The target is a filamentous hemagglutinin N-terminal domain-containing protein from Pseudomonas: GSGLSHNKFSDYNVGQQGVILNNATGRTQETQLGGIILGNPNLGGRAANVILNEVNGGSPSQLKGYTEVAGQSAHVIVANPYGVSCNGCGFINTPKATLTTGKPVVRV

The starting binder is an antibody Fv: VH: EVQLVQSGAEVKKPGSSVKVSCKASGYTFTHYFMHWVRQAPGQGLEWIGEIIPAYGVTQYNQKFKDRATLTVDKSTSTAYMELSSLRSEDTAVYYCARAGPPYFGAYMAVWGQGTLVTVSS VL: DIQMTQSPSSVSASVGDRVTITCKASQSIDDNLAWYQQKPGKSPKLLIYKVGNLQSGVPSRFSDSGSGTDFTLTISSLQPEDFATYFCQQAFARPLTFGGGTKVEIK

The predicted pose of the binder on its target:
């Protein structure tokens, strides 16, 4: 209900083929990386404004391709205290992308 | 028919800039990545960068990052490549190329006719 | 950056010959390789993408093979319109990079 999608991973990497973060509330959604995909049924009709990918598994994140937000545009955060590298990475349909080693603090 | 039509040949002096246009037709401009590639006389192909027209998102070959600028005008379905601080080694044919099947935008299926840019003093 | 090395730099061949061109990547690119044909004064033309996928309109005498670092383009029976320069391109990582080219000439 806060407009935050908070995802927790032991490992988070983006390969050359890219990743689609599904923020689409409709039945179908057009994307640059994957063509037409199904919307995300887990959104309950409300898309996120911020997608936080928190990584806690002790390996750095390697971003080697595009990250695309499908549907409503959202701020993407990749937080990994062990490091985040961008080697040919990029972001599609996001007003802001934050790559950080800082620990996220979520306030209610 | 899918077509990419580029602007005409240019002769430039060192230190100046050039902006090459690439007008697309016959397809939905915002559905495909656009690449820019150059070829010096008698030489191979060199990737300059790419732009995602729907969002204006770019990636550049690091060799060109400080001098190349890729833009689009969605209302005219036209892509642009600007190269600044020109040197004689920038003399080449510059191509725009549209991505092919949507496998991550990395394969160049449709090419413009090329624009010769000659840099001489 | 991933370097792509083509060999040979040129091949002299006759109509009907089988022509083989190789391309080697400086690191594994799995099967993320494309081949292009370029005739003098013309733009490159995509022949094959992601090893084994023939672009629409490309004759079946063109085929490729390989995975990892070593790749081959084969023209099974060379035709007069096949005299051109051929380039490989890796699509595994940005920056996208091309081989130096192989010119196929009339013998």
């Amino acid at each position: 209900g806060s407009g935050l999608s908070h995802n927790k991973f032991s490992d988070y990497n983006v390969g050359q083929q890219g990743v689609i973060l599904n923020n689409a509330t409709g039945r179908t959604q057009e994307t640059q990386l994957g063509g037409i995909i199904l919307g995300n049924p887990n959104l309950g009709g409300r898309a996120a404004n911020v997608i936080l990918n928190e990584v806690n598994g002790g390996s750095p994140s390697q971003l080697k391709g595009y990250t695309e937000v499908a549907g409503q545009s959202a701020h993407v955060i990749v937080a990994n205290p062990y490091g985040v590298s961008c080697n040919g990475c990029g972001f599609i349909n996001t007003p802001k992308a934050t790559l950080t080693t800082g620990k996220p603090v979520v306030r209610v | 028919e899918v077509q990419l039509v580029q602007s005409g040949a240019e002769v430039k002096k060192p230190g100046s800039s050039v902006k090459v246009s690439c007008k697309a037709s016959g397809y939905t401009f915002t559905h495909y990545f656009m690449h820019w590639v150059r070829q010096a006389p008698g030489q191979g192909l060199e990737w300059i960068g790419e732009i995602i027209p729907a969002y204006g998102v770019t990636q550049y070959n690091q060799k060109f990052k400080d001098r190349a600028t890729l833009t689009v005008d969605k209302s005219t379905s036209t892509a642009y490549m600007e190269l600044s601080s020109l040197r004689s080694e920038d003399t080449a044919v510059y191509y725009c190329a549209r991505a092919g099947p949507p496998y991550f935008g990395a394969y160049m299926a449709v090419w413009g006719q090329g624009t010769l840019v000659t840099v001489s003093s | 950056d991933i370097q792509m090395t083509q060999s040979p730099s040129s091949v002299s061949a006759s109509v009907g010959d089988r022509v083989t061109i190789t391309c080697k990547a400086s690191q594994s690119i799995d099967d993320n390789l494309a081949w292009y044909q370029q005739k003098p004064g013309k733009s490159p033309k995509l022949l094959i993408y992601k090893v084994g996928n023939l672009q629409s309109g490309v004759p079946s005498r063109f085929s490729d093979s390989g995975s990892g670092t070593d790749f081959t383009l084969t023209i099974s029976s060379l035709q007069p319109e096949d005299f051109a320069t051929y380039f490989c391109q890796q699509a595994f990582a940005r920056p996208l990079t091309f081989g130096g080219g192989t010119k196929v000439e009339i013998k």

Numbering runs sequentially along each chain, without an antibody scheme. All structures and binding outcomes here are computed predictions, not measurements.

The site combines target strand residues, including E30, Y66 and I92, with loops bearing Q16, Q17, Q32 to G35, G88, C89 and N93. Heavy-chain F33, E50, I52 and Q59 initially surround target Y66. Each candidate is built from and compared with the reference, the best design so far.

## Candidate 1

The model says heavy-chain I52M with Y55S greatly weakens the interface. Both original residues lie against target Q32 and I92, and the candidate has no reliable pose. Losing a branched side chain and a ring probably loosens this shared patch.

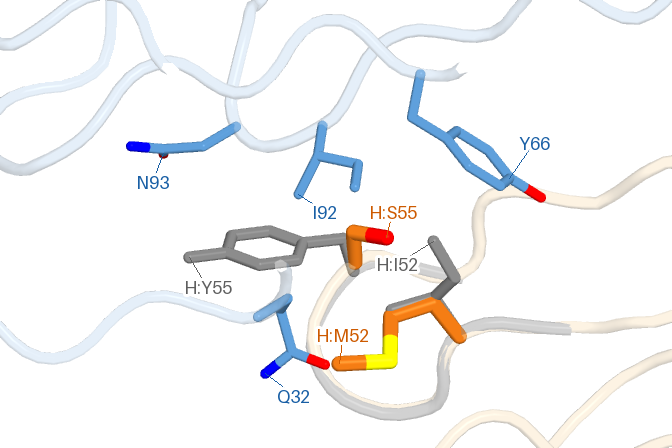
Heavy-chain I52M and Y55S overlaid on the reference pose (old side chains gray, new orange), with target Q32, Y66, I92 and N93 (blue). The close-ups each come from a single predicted structure, whose polar contacts are dashed; the description keeps to bonds found in a majority of the models.

## Candidate 2

For heavy-chain H31R with Y55E, predicted binding deteriorates. The swaps remove a histidine hydrogen-bonded to target E30 and a ring covering target I92. The new contacts are uncertain, but glutamate may suit that nonpolar neighbor poorly.

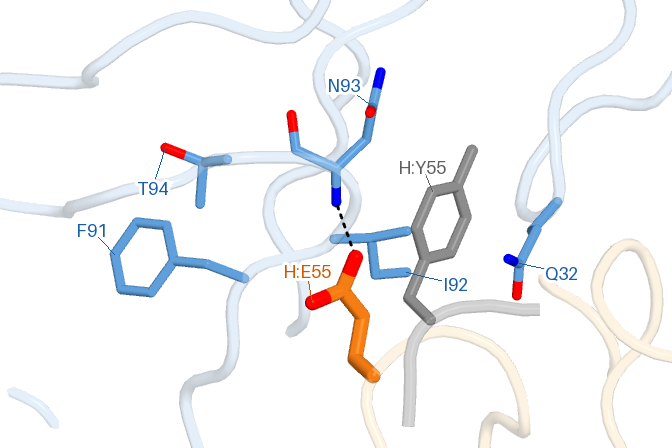
Heavy-chain Y55E with target Q32, I92 and N93.

## Candidate 3

It would seem that heavy-chain P102L and F104Y with light-chain R94Q leave predicted affinity far lower. In the reference, the phenylalanine rests on target Q17, while the other two make only glancing contacts. Without a dependable new pose, the size of the loss is unexplained.

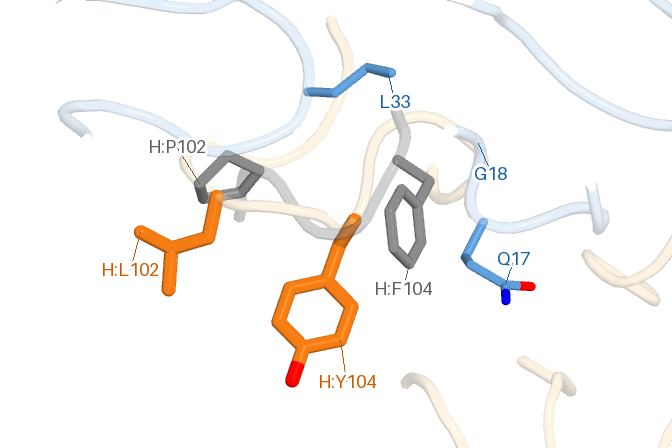
Heavy-chain P102L and F104Y overlaid on the reference pose, with target Q17 and L33.

## Candidate 4

The predicted binding outcome for heavy-chain F33W with V57L is a large loss. The phenylalanine sits against target Y66, which the valine grazes. Both replacements are larger, so crowding is plausible, though their placement is unresolved.

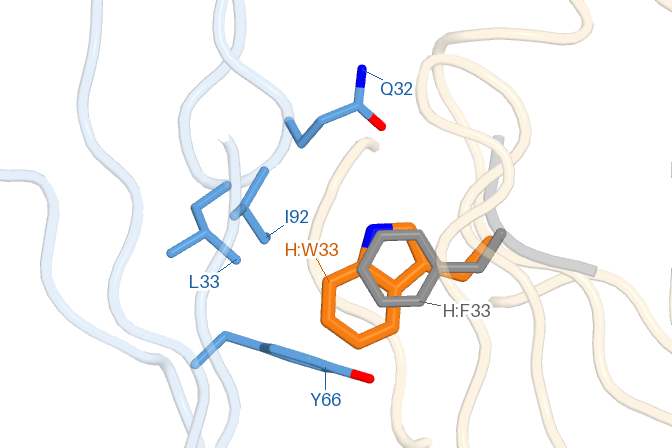
Heavy-chain F33W with target Q32, L33, Y66 and I92.

## Candidate 5

With heavy-chain Q59K and F104N plus light-chain A93E, the modelled hold is looser than the reference's. The glutamine hydrogen-bonds to the backbone of target G88 and C89, and the phenylalanine meets target Q17. Losing either could matter, but no trustworthy pose emerges.

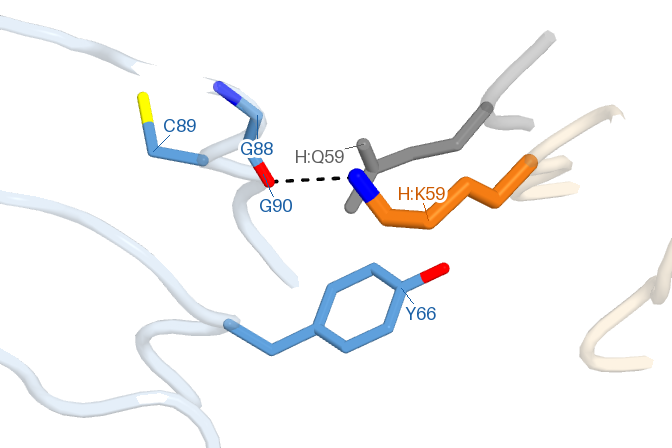
Heavy-chain Q59K with target Y66, G88 and C89.

## Candidate 6

The model says heavy-chain T30K, H31P and F104I sharply weaken the interface. The original residues engage target Q32, E30 and Q17, respectively. The new arrangement is uncertain, but proline lacks histidine's hydrogen-bonding groups and may also disturb the adjacent backbone bond to target Q32.

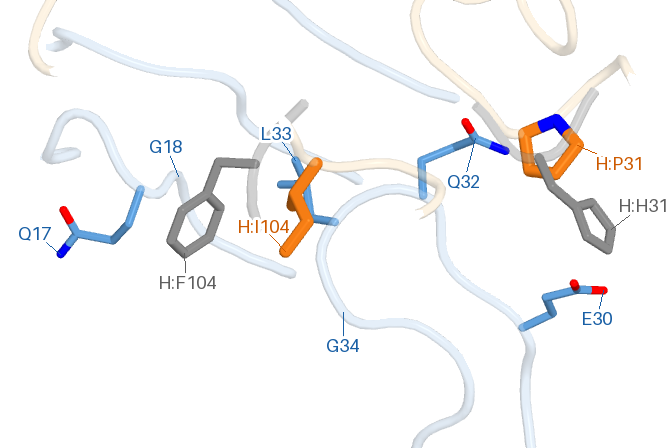
Heavy-chain F104I and H31P overlaid on the reference pose, with target Q17, E30 and Q32.

## Candidate 7

For heavy-chain I52L and F104N with light-chain F92E, predicted binding deteriorates. The isoleucine fits among target Q32, Y66 and I92, where leucine's different branching may fit less well. The ring against target Q17 also disappears, and no reliable pose separates these effects.

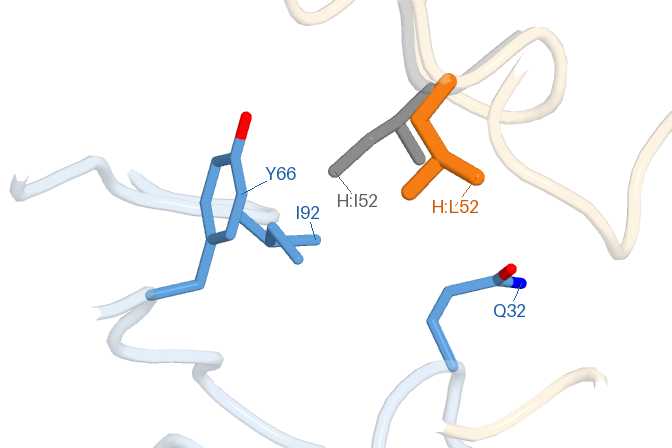
Heavy-chain I52L with target Q32, Y66 and I92.

## Candidate 8

Heavy-chain Y55L and F104Y with light-chain F92Y appear to leave predicted affinity much lower. Leucine replaces a broad ring lying across target Q32, I92 and N93, while the other swaps add hydroxyls to rings near target Q17 and Q16. With the pose unsettled, any could contribute.

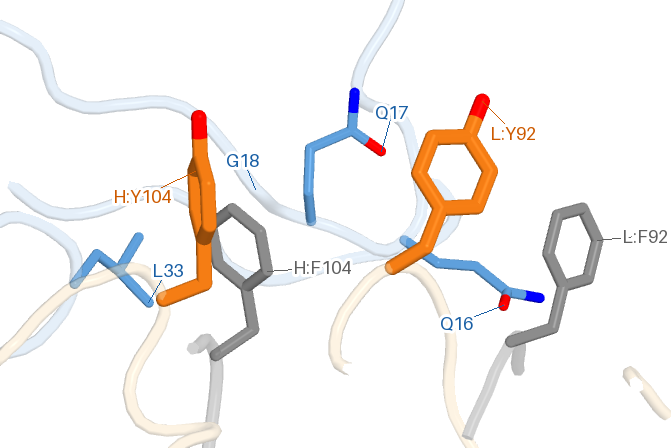
Heavy-chain F104Y and light-chain F92Y with target Q16, Q17 and L33.

## Candidate 9

The predicted binding outcome for heavy-chain Y103R and A106L with light-chain F92E is a large gain. Leucine settles against target Q16, which alanine only grazes, suggesting that it fills spare room. Arginine brushes target L33, whereas the tyrosine has no steady contact. Glutamate keeps a light contact with target Q16 and approaches target K64, a potentially favorable charge pairing.

Heavy-chain Q59 loses its hydrogen bond to the target G88 backbone. All three swaps carry forward.

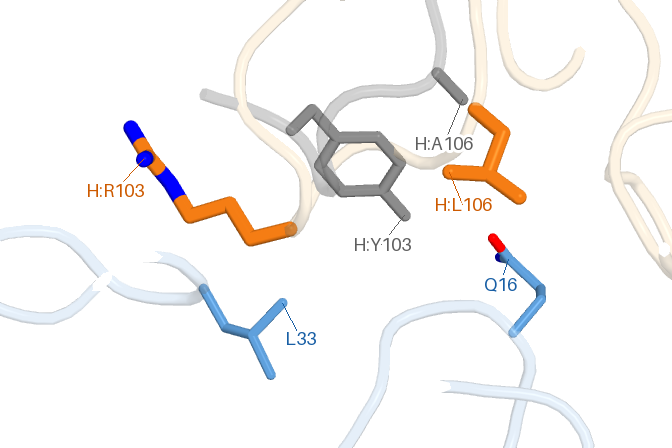
Heavy-chain Y103R and A106L with target Q16 and L33.

## Candidate 10

With heavy-chain F33Y and R103I plus light-chain N32D, the modelled hold is far looser than the new reference's. The swaps add a hydroxyl to the ring beside target Y66, remove the arginine near target L33, and put a charge on a hydrogen-bond partner of target Q16. The resulting contacts cannot be assigned.

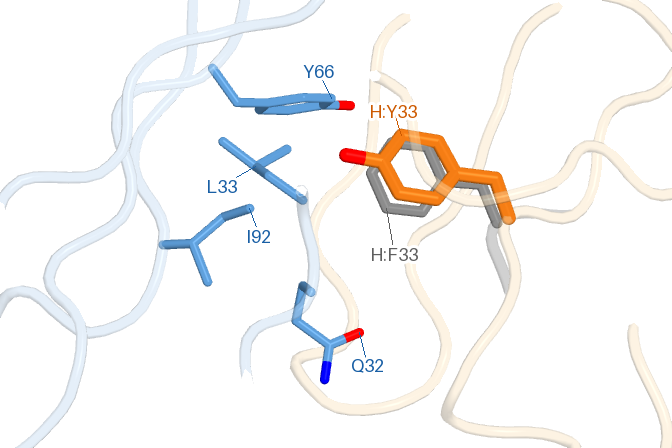
Heavy-chain F33Y with target Q32, L33, Y66 and I92.

## Candidate 11

The model says heavy-chain T30Q, F33S and Y55E greatly weaken the interface, leaving no credible pose. The threonine bonds to target Q32 through backbone, which glutamine could in principle preserve. Losing the rings against target Y66 and I92 seems the likelier cause.

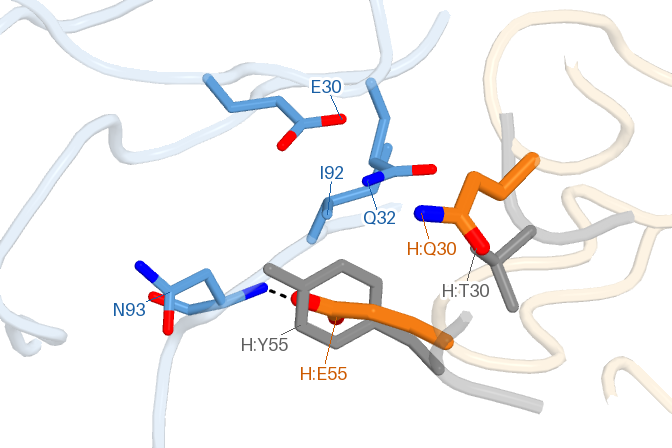
Heavy-chain Y55E and T30Q with target E30, Q32, I92 and N93.

## Candidate 12

For heavy-chain Y55F with G105F, predicted binding improves. Heavy-chain F55 retains the contacts with target Q32, I92 and N93, so these need no hydroxyl. Heavy-chain F105 lies against target Q17 and L33, where glycine makes no lasting contact. That added surface probably outweighs the lost hydrogen bond between light-chain N32 and target Q16. Both swaps enter the reference.

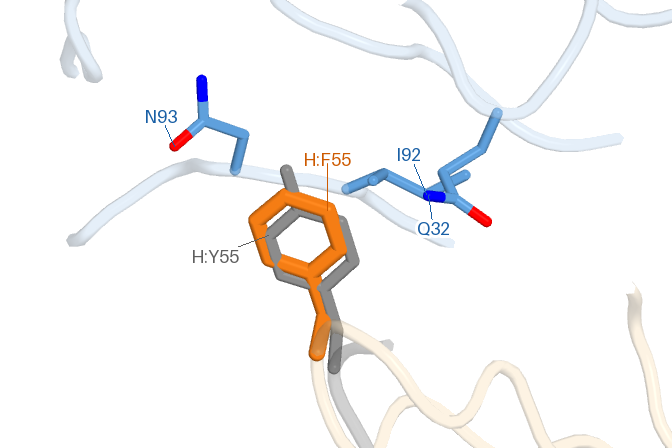
Heavy-chain Y55F with target Q32, I92 and N93.

## Candidate 13

It would seem that heavy-chain I52W, R103N and F105V leave predicted affinity far lower. In the reference, the arginine now forms a backbone-to-backbone hydrogen bond with target L33. The candidate's pose is uncertain, but tryptophan may crowd target Y66 and I92, and valine may fall short of target Q17 and L33.

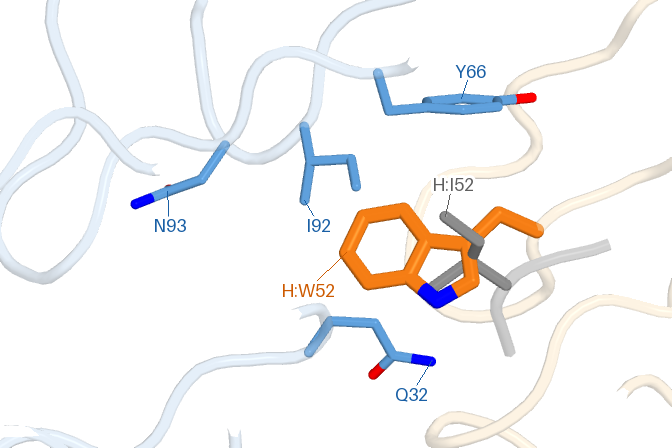
Heavy-chain I52W with target Q32, Y66, I92 and N93.

## Candidate 14

The predicted binding outcome for heavy-chain F33R, P102M and R103S is a large loss. The reference's proline nestles against target G34 and G35, whose lack of side chains permits close approach. Disturbing that fit or placing a charge beside target Y66 could be costly, though the new geometry is unresolved.

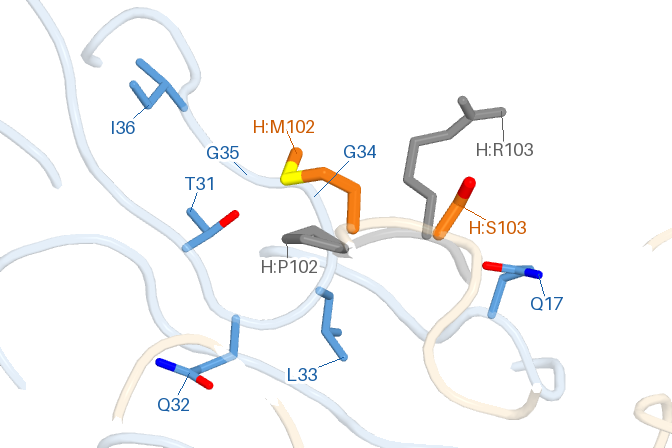
Heavy-chain P102M and R103S overlaid on the reference pose, with target L33, G34 and G35.

## Candidate 15

With heavy-chain V57K, R103Y and L106A, the modelled hold is much looser and the pose indeterminate. Two swaps reverse changes from candidate 9, removing side chains at positions facing target G34 and Q16. Lysine also replaces a nonpolar contact with target Y66, so the reversals may not be solely responsible.

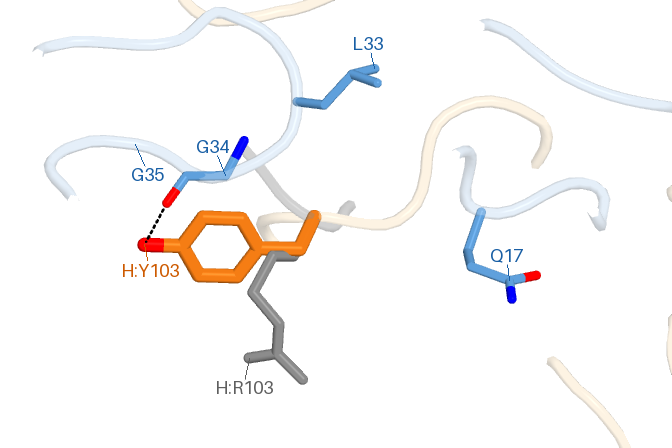
Heavy-chain R103Y with target Q17, L33, G34 and G35.

## Candidate 16

The model says heavy-chain I52T and F55N with light-chain R94I severely weaken the interface. Both heavy-chain residues covering target I92 become smaller and more polar, and the arginine against target Y66 is removed. Reduced burial is plausible, although no dependable pose shows it.

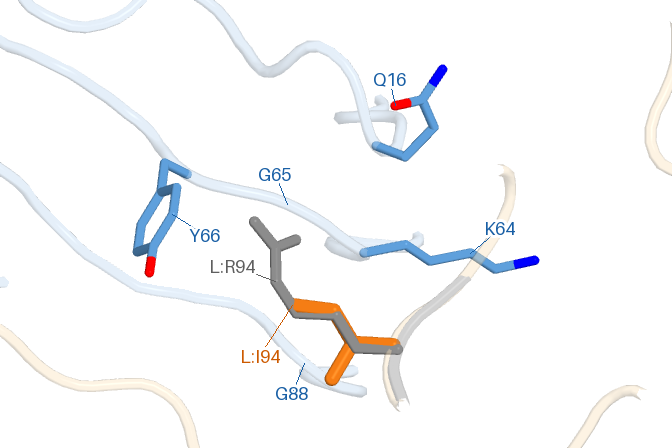
Light-chain R94I overlaid on the reference pose, with target Q16, K64, Y66 and G88.

## Candidate 17

For heavy-chain F55Y and Q59M with light-chain A93E, predicted binding improves. Methionine gives up glutamine's hydrogen bond to the target C89 backbone but lies along target Y66, G88 and C89, suggesting that a flexible nonpolar chain suits this spot. The restored tyrosine keeps the same partners, and glutamate brushes target K64 where alanine has no steady contact.

Heavy-chain H31 also regains its hydrogen bond to target E30. All three swaps carry forward, with their individual contributions unknown.

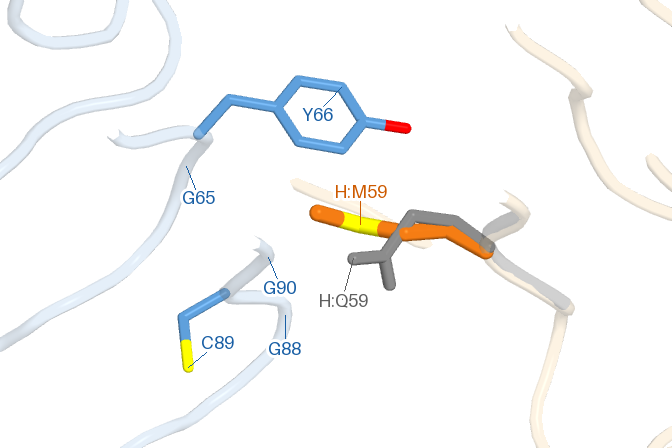
Heavy-chain Q59M with target Y66, G88 and C89.

## Candidate 18

Heavy-chain I52L and P102L appear to leave predicted affinity much lower. Heavy-chain L52 keeps target Q32 and I92 but loses Y66, while heavy-chain L102 only skims the glycines that proline fits closely. Hydrogen bonds from heavy-chain T30, H31 and R103 also vanish, suggesting a wider shift that a new contact between heavy-chain F105 and target Y66 cannot offset.

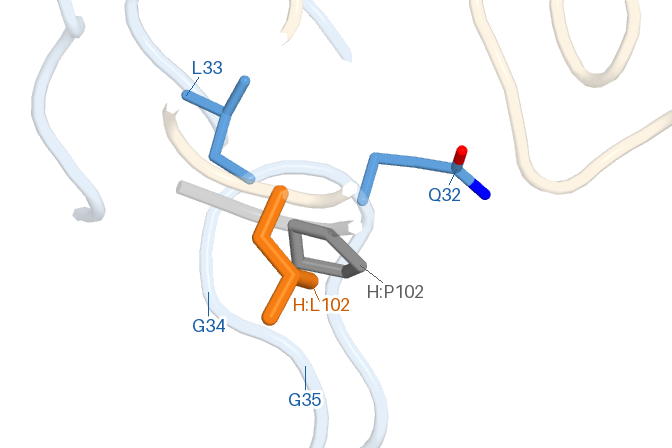
Heavy-chain P102L with target Q32, L33, G34 and G35.

## Best design and target preferences

Candidate 17 ranks highest, with a confidently modelled interface and predicted binding far better than the start's: VH: EVQLVQSGAEVKKPGSSVKVSCKASGYTFTHYFMHWVRQAPGQGLEWIGEIIPAYGVTMYNQKFKDRATLTVDKSTSTAYMELSSLRSEDTAVYYCARAGPPRFFLYMAVWGQGTLVTVSS VL: DIQMTQSPSSVSASVGDRVTITCKASQSIDDNLAWYQQKPGKSPKLLIYKVGNLQSGVPSRFSDSGSGTDFTLTISSLQPEDFATYFCQQAEERPLTFGGGTKVEIK

It differs from the start by heavy-chain Q59M, Y103R, G105F and A106L and light-chain F92E and A93E.

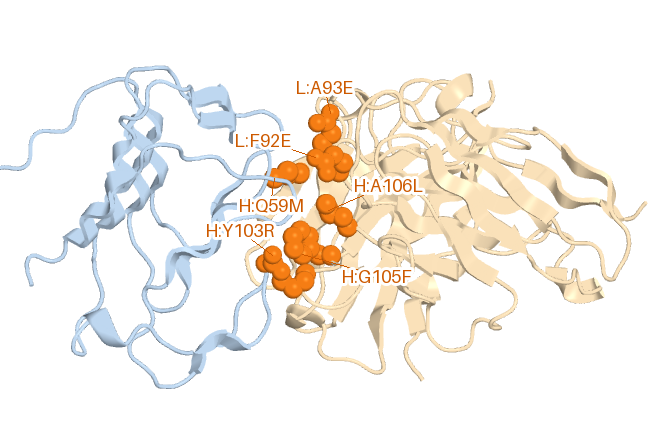
The final complex, with the target pale blue, the binder pale orange and side chains differing from the start as orange spheres.

Because every candidate combines swaps, preferences at single positions are inferences. The predictions favor enclosing target Y66 with nonpolar heavy-chain F33, I52, V57 and M59, while heavy-chain E50 supplies a hydrogen bond. Target Q32, I92 and N93 call for an aromatic ring, tyrosine or phenylalanine, at heavy-chain position 55. Hydrogen bonds also link the heavy-chain T30 backbone to target Q32 and heavy-chain H31 to target E30.

In the third heavy-chain binding loop, the predictions favor compact P102 against target G34 and G35, R103 pairing backbones with target L33, and bulky hydrophobic F105 and L106 covering target Q17, L33 and Q16. Light-chain glutamates near target K64 are compatible but peripheral.

The swaps to avoid are those that recur among poorer predictions: resizing or reshaping heavy-chain F33 and I52, removing the ring at heavy-chain position 55, and replacing heavy-chain H31, P102, R103 or F104.